Student: What surface of the target does this nanobody cover?

Tutor: A mostly helical patch on a HigA family addiction module antidote protein from Undibacterium, along with nearby loops. Everything we discuss, structures and binding outcomes alike, is computed rather than measured.

Student: Here is the target sequence: MKNKPIERDPNRKPTHPGEILKENVLPELRISQAALAKKLNVSRYTISKILQAKASLNAEISVALEAHVGSTAEQWMRMQIAHDLWVARRSAKLY

And the starting nanobody, our first running best: EVQLVESGGGLVQAGGSLRLSCVASGITFDSDELAWYRQPPGNERDWVATIFGRFYTSADSVKGRFTVSRDNAKNTLYLQMNSLEPEDTATYYCWDEASQIWGQGTLVTVSS

Co-folded model of the target and the binder:
Amino acid sequence: MKNKPIERDPNRKPTHPGEILKENVLPELRISQAALAKKLNVSRYTISKILQAKASLNAEISVALEAHVGSTAEQWMRMQIAHDLWVARRSAKLY
Amino acid sequence: EVQLVESGGGLVQAGGSLRLSCVASGITFDSDELAWYRQPPGNERDWVATIFGRFYTSADSVKGRFTVSRDNAKNTLYLQMNSLEPEDTATYYCWDEASQIWGQGTLVTVSS
């Protein structure tokens, strides 16, 4: 039986990796944003923006996440890409 | 054929607990994003929680009450719902980001 409403595009923005870092990783590791920035070799400004979903992971940060947090760099990048593409596609439709 | 099938719904009193399952066939859940949504009667689907690897995040309205996990060997995603409130009454759906498909849903009714 077909599943209704199985129409594709649920009206839900894919999760930004920063939400996972903020809501799960920081509490689980019991560390501050500053400590996370140090582990990832990025500025506190950069980590703050990522946690607010205002900046994207890049390959270097994703490799550092793999080394210090878990999951593969590829998985982190795919999550970021899904979010960014969703945002870009909706912006294009609005124009 | 790729399918997601939710189960575990039912009638429960406020303050109670339920555990929902979502079993996949025709695909293998991987470490990529999986999610739970719910649709209250007469309303649109709302996001409930997302799991990514061993990590998850959830909507503020369910934080501290709902937890998400998965068992990749069984191709199953779980939603543990505790301290249920009447406002949690909804049909609950799982969503697989990789295949872009929904399950059929399982109804949860929380009575006061």
């Amino acid at each position: 039986m077909k599943n209704k409403p199985i129409e594709r595009d649920p009206n839900r923005k894919p999760t930004h990796p920063g939400e996972i870092l903020k809501e799960n990783v920081l509490p689980e590791l019991r560390i501050s944003q500053a400590a996370l920035a140090k582990k990832l070799n990025v500025s506190r400004y950069t980590i703050s923006k990522i946690l607010q979903a205002k900046a994207s992971l890049n390959a270097e940060i994703s490799v550092a996440l793999e080394a210090h947090v878990g999951s593969t760099a590829e998985q982190w990048m795919r999550m970021q890409i899904a979010h960014d593409l969703w945002v870009a596609r909706r912006s294009a439709k609005l124009y | 054929e790729v399918q997601l099938v939710e189960s575990g719904g039912g009638l429960v009193q406020a303050g109670g607990s339920l555990r929902l399952s979502c079993v996949a066939s025709g695909i293998t859940f991987d470490s990529d994003e999986l999610a739970w949504y719910r649709q209250p009667p007469g309303n649109e689907r709302d996001w409930v929680a997302t799991i990514f690897g061993r990590f998850y995040t959830s909507a503020d309205s369910v934080k501290g009450r709902f937890t998400v996990s998965r068992d990749n060997a069984k191709n199953t995603l779980y939603l543990q719902m505790n301290s249920l409130e009447p406002e949690d009454t909804a049909t609950y759906y799982c969503w697989d980001e990789a295949s872009q498909i929904w399950g059929q849903g399982t109804l949860v009714t929380v009575s006061s």

Numbering runs sequentially along each chain, without an antibody scheme. Any binding penalty from G53F, F55V and Q100L together?

Tutor: Yes, a large predicted penalty, with no reliable pose. In the starting binder, CDR2's F55 lies against target I20, N24, V25 and V69, G53 grazes target S71, and CDR3's Q100 rests on target R8. Valine may underfill the greasy patch, or a ring at 53 may crowd it, but these effects can't be separated.

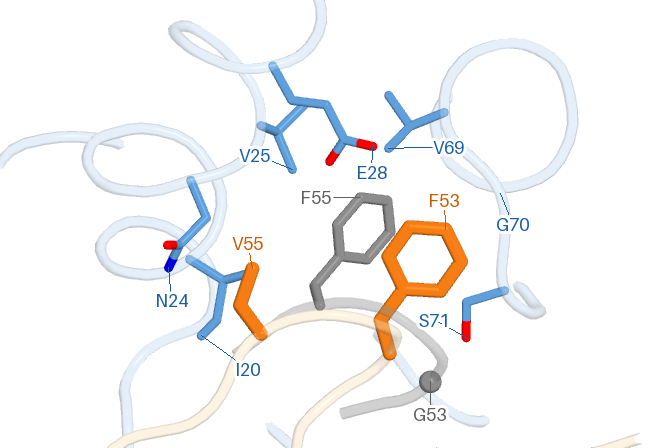
F55V and G53F near target I20, V25, V69 and S71, with old side chains gray, new ones orange and target residues blue. Here and below, any dashes link polar atoms that lie close in one sampled model; only those that persist from model to model count as bonds in the text.

Student: Would I regret ordering S31Y, D32Y and F55Q?

Tutor: Probably; predicted binding gets much worse, and no convincing complex forms. In CDR1, S31 only brushes target Q75, but D32 makes a salt bridge to target R78. The mutant removes that charge and offers a polar amide to the greasy patch under F55. Either could be costly.

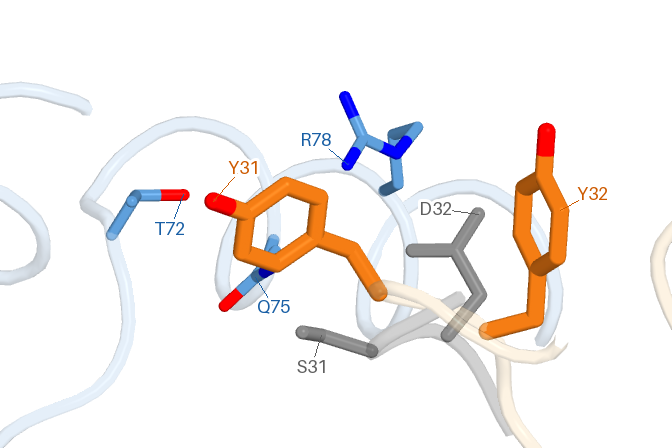
D32Y and S31Y near target T72, Q75 and R78, with the mutant laid onto the earlier pose.

Student: Say whether F55I with Y56W hurts or helps.

Tutor: It hurts predicted binding badly, leaving the placement uncertain. Binder Y56 hydrogen-bonds to target N24 through its backbone, which tryptophan could also do. That casts suspicion on isoleucine, which is hydrophobic but lacks the flat face of F55.

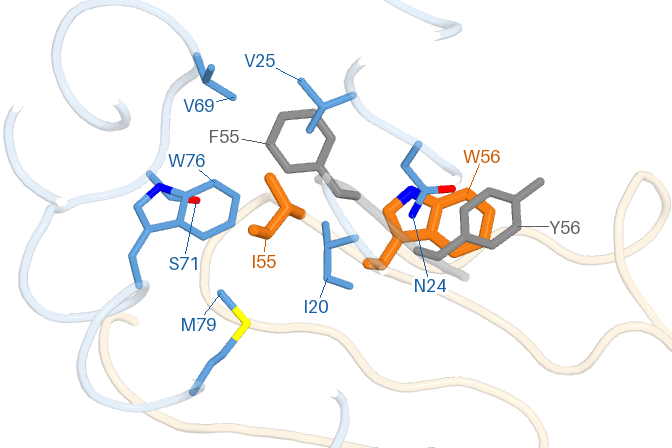
F55I and Y56W near target I20, N24, V25 and V69.

Student: Do F52L and T57V weaken the interaction?

Tutor: No, the modelled interaction tightens, and this mutant becomes the running best. Both mutations are in CDR2. L52 keeps the phenylalanine's contacts with target Q75, W76 and M79, giving up S71. Where T57 met only target I20, V57 also reaches E19 and E23. Swapping a hydroxyl for a methyl may suit the carbon stems of those glutamates, though either mutation could supply the gain.

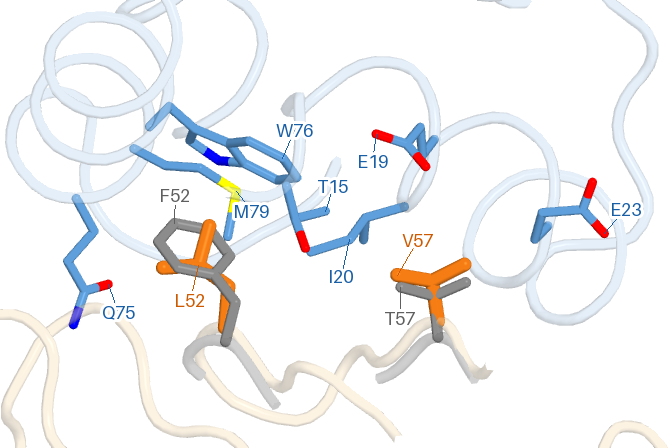
F52L and T57V near target E19, I20, E23, Q75, W76 and M79.

Student: Is D32Y with F55Y and Y56F an upgrade?

Tutor: No, a predicted downgrade, and the pose shifts. Binder Y55 keeps most of the ring's packing and hydrogen-bonds to target E28 and the backbone of V69, while F56 retains the backbone bond to N24. But Y32 loses the salt bridge to target R78 and merely skims Q75, which may outweigh the new bonds.

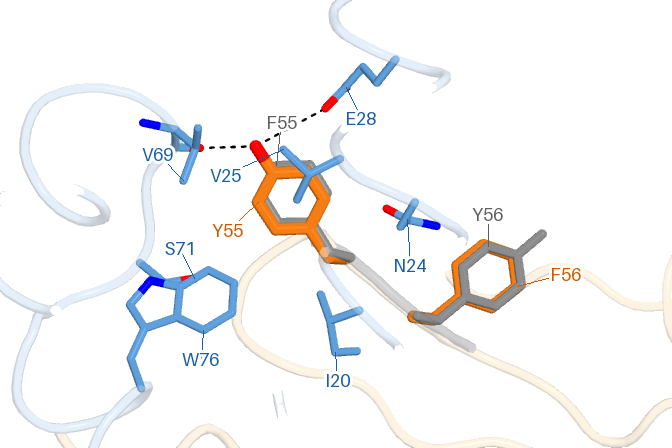
F55Y and Y56F near target I20, N24, V25, E28 and V69.

Student: Any penalty from D32T, L52F and F55I?

Tutor: Yes, a heavy one in the prediction, with no dependable pose. Position 52 simply regains its starting residue. The likelier problems are losing D32's charge beside target R78 and losing the F55 ring, which in the running best also touches target E28.

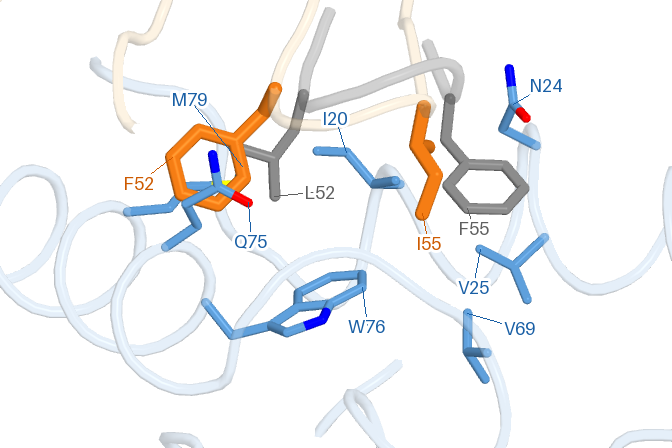
F55I and L52F near target I20, V25, V69, W76 and M79.

Student: Are T28I, S31N and Q100N mutations I'd regret?

Tutor: No, they improve predicted binding, and all three are carried forward. Binder N31 rests against target T72, where serine only grazed Q75. Positions 28 and 100 have no lasting contact before or after. Elsewhere, binder E97 in CDR3 gains a salt bridge to target R78, while framework Y37 stops packing against target R12. The benefit may be partly indirect.

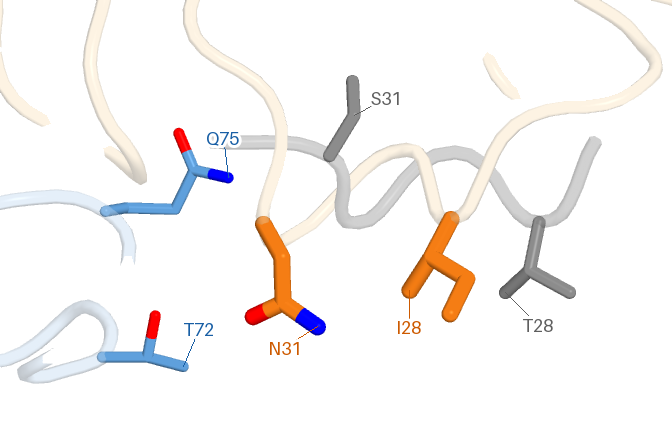
S31N and T28I with target T72 and Q75, the old binder laid onto the new pose.

Student: Does Y56T with A98E hurt or help?

Tutor: It hurts greatly in the model, which finds no settled pose. Threonine could still make the backbone bond to target N24, but the binder loses an aromatic ring there. A98 lightly touches target R78, so glutamate might seem suitable, yet it puts another acid beside binder E97. Which mutation matters is unclear.

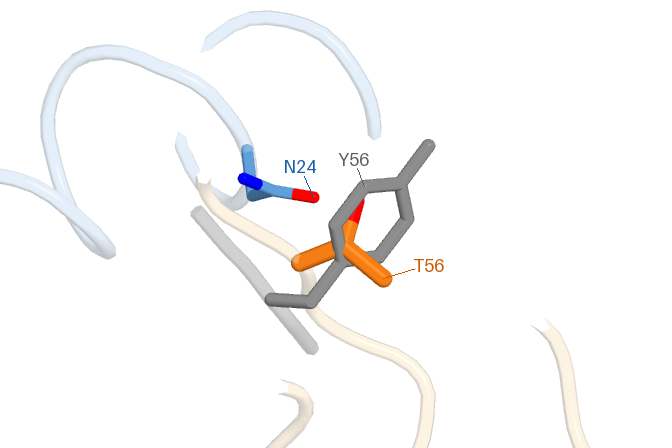
Y56T beside target N24.

Student: Do D32W and F55R weaken the interaction?

Tutor: Yes, the predicted interaction weakens sharply, with no trustworthy placement. Binder D32 now only brushes target Q75, so there is no salt bridge to lose, although tryptophan adds considerable bulk. Arginine at 55 could in principle pair with target E28, but it brings charge to a patch lined by I20, V25 and V69.

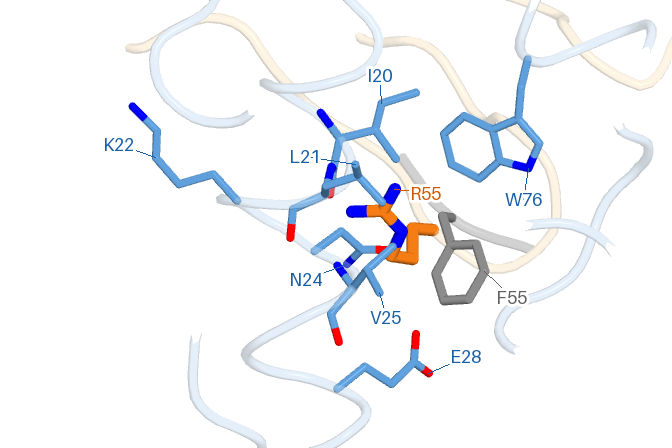
F55R near target I20, N24, V25 and E28, with the mutant laid onto the earlier pose.

Student: Is G53L with W95L an upgrade?

Tutor: No, a steep predicted downgrade. Binder L53 presses against target V69, G70 and S71, where glycine hardly touched. L95 in CDR3 grazes target R8, whereas W95 had no stable contact. However, binder E97 loses target R78, binder T50 stops packing against T15, and binder E44 approaches the like-charged target D9. The new contacts seem to come at the expense of the wider fit.

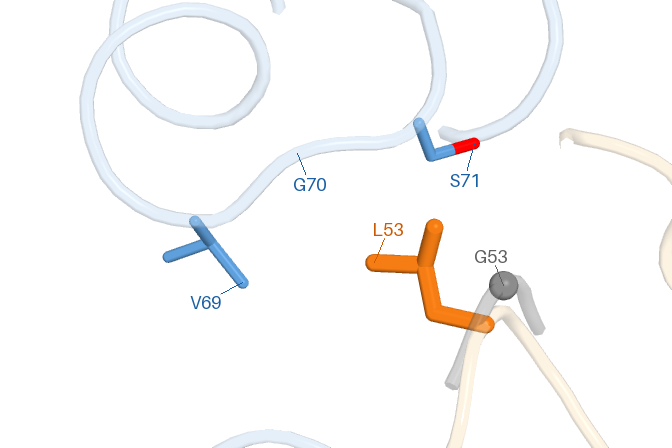
G53L beside target V69, G70 and S71.

Student: Any penalty from D32G and Y56W?

Tutor: None; it's a large predicted bonus, and the new running best. Binder W56 keeps the backbone bond to target N24 and now packs against it too. G32 still only skims target Q75, but binder D30 gains a hydrogen bond to Q75, and N31 packs against target S71 and bonds to it through its backbone. Glycine may let CDR1 settle closer, though the two mutations share the credit. The gain comes despite binder R54 losing its salt bridge to target E28, and L52 leaving Q75.

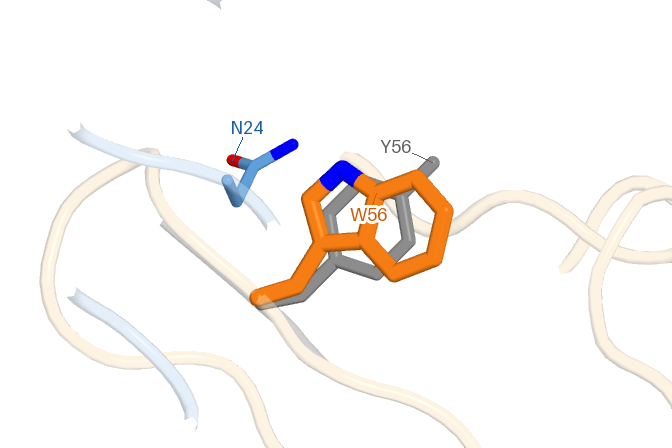
Y56W beside target N24.

Student: Would I regret R54S with F55L?

Tutor: Probably; computed binding is far worse. Binder R54 only lightly touches the target, and serine makes no lasting contact. F55 spans target N24, V25, E28, L29 and V69, whereas leucine sits against I20, V25 and W76. Binder D30 and N31 also lose their hold on Q75 and S71, suggesting that a change in CDR2 can unsettle CDR1.

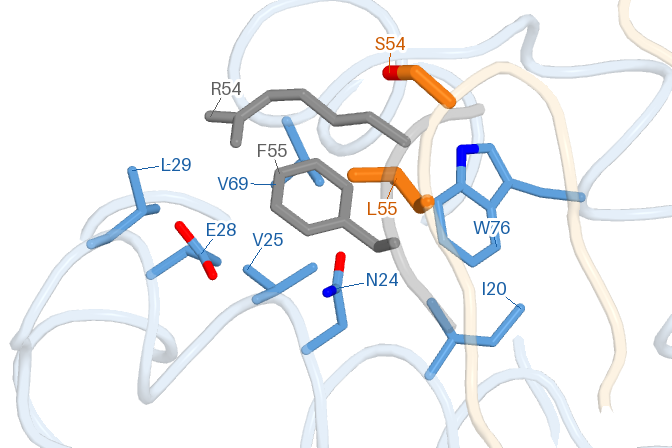
F55L and R54S near target I20, V25, E28, L29, V69 and W76.

Student: Say whether F55Y with W56F hurts or helps.

Tutor: Neither, by prediction, so the running best stays. Binder Y55 keeps the ring's contacts except target L29, and F56 both packs against N24 and bonds to it through its backbone. Binder V57 loses target E19. Other aromatics appear acceptable at this pair of positions.

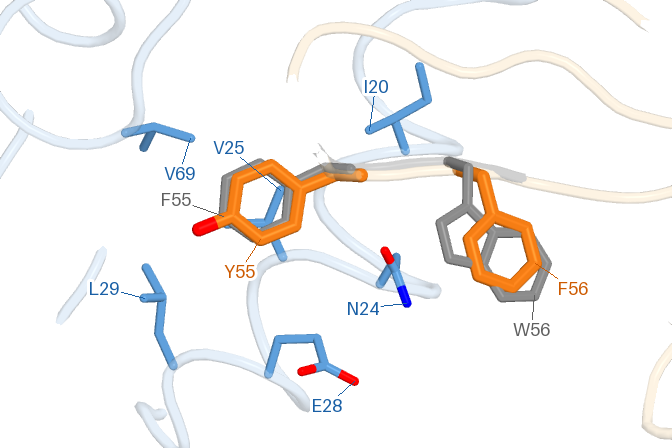
F55Y and W56F near target N24, V25, E28, L29 and V69.

Student: Do E33H and G53K weaken the interaction?

Tutor: Yes, severely, according to the model. In CDR1, H33 rests on target M79 just as E33 does. G53 has a backbone hydrogen bond to target S71 in the running best, and lysine replaces it with packing against S71 and Q75. Binder D30 and N31 lose their bonds too, so a side chain at 53 may wedge the loops away. The return of binder R54's salt bridge to E28 doesn't compensate.

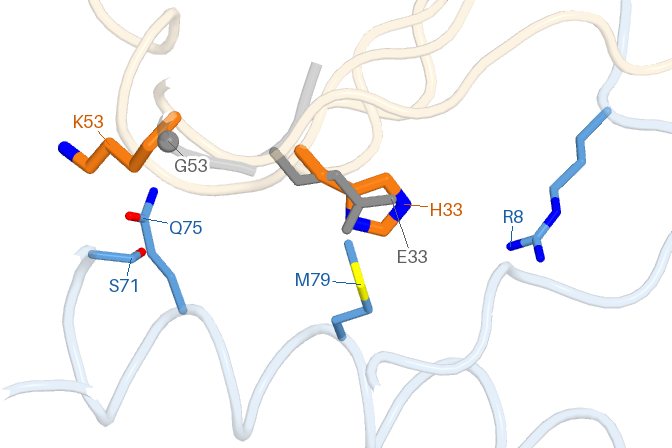
E33H and G53K near target S71, Q75 and M79.

Student: Is G32R with E33P and F55L an upgrade?

Tutor: No, a major predicted downgrade, with a shifted pose. Binder R32 only grazes target Q75, P33 meets Q75 instead of M79, and L55 trades E28, L29 and V69 for I20 and W76. The hydrogen bonds from binder D30, N31 and G53 disappear. Replacing glycine and adding proline both restrict the backbone, which may distort CDR1.

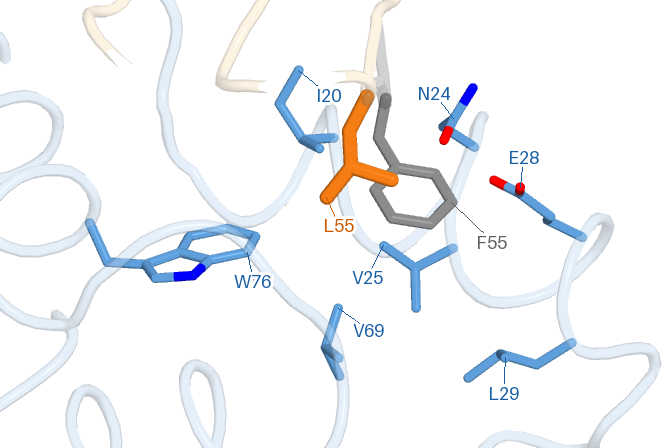
F55L near target I20, V25, E28, L29, V69 and W76.

Student: Any penalty from L52R and E97L?

Tutor: Yes, a large computed penalty, with no credible pose. Binder L52 sits against target S71, W76 and M79, a largely nonpolar spot that probably suits arginine poorly. Leucine at 97 cannot keep the salt bridge to target R78. Either could explain the loss.

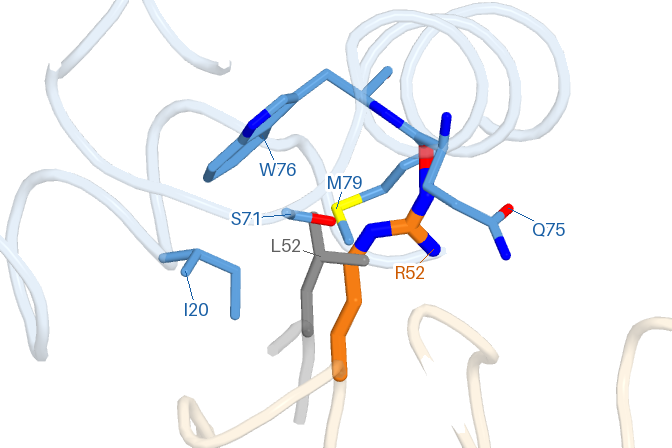
L52R near target S71, Q75, W76 and M79.

Student: Which design is best overall?

Tutor: The one carrying T28I, S31N, D32G, F52L, Y56W, T57V and Q100N. It is predicted to bind far better than the start, with a confidently modelled interface.

Its sequence is: EVQLVESGGGLVQAGGSLRLSCVASGIIFDNGELAWYRQPPGNERDWVATILGRFWVSADSVKGRFTVSRDNAKNTLYLQMNSLEPEDTATYYCWDEASNIWGQGTLVTVSS

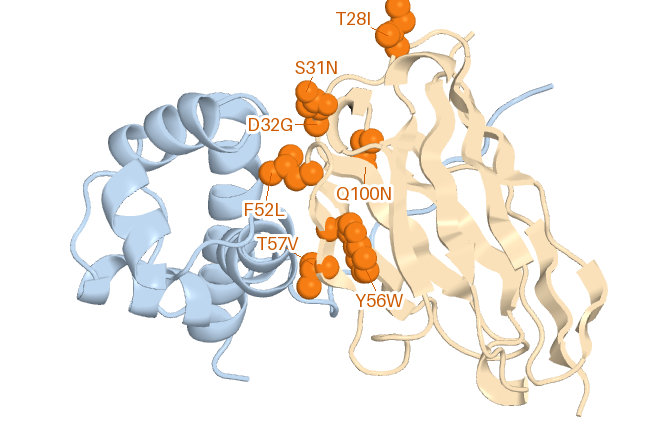
The final complex, with the target pale blue, the binder pale orange and side chains that differ from the start as orange spheres.

Student: So what does this target want from a binder?

Tutor: The predictions favor an interface centred on CDR2, though the mutations always came in groups, so individual preferences are inferences. They favor an aromatic at binder 55 against target V25, L29 and V69, and another at 56 against N24. Leucine suits 52, beside target W76 and M79, and valine suits 57, beside I20.

They also favor glycine at binder 32 and 53, with D30 and N31 bonding to target Q75 and S71, and an acid at 97 for R78. Framework W47 and W102 rest against the target's N-terminal loop.

Avoid a nonaromatic residue at 55, a large side chain at 53, and bulk at 32, since every mutant with one of these is predicted to bind worse. Be wary, too, of charge at 52 and of removing the acid at 97.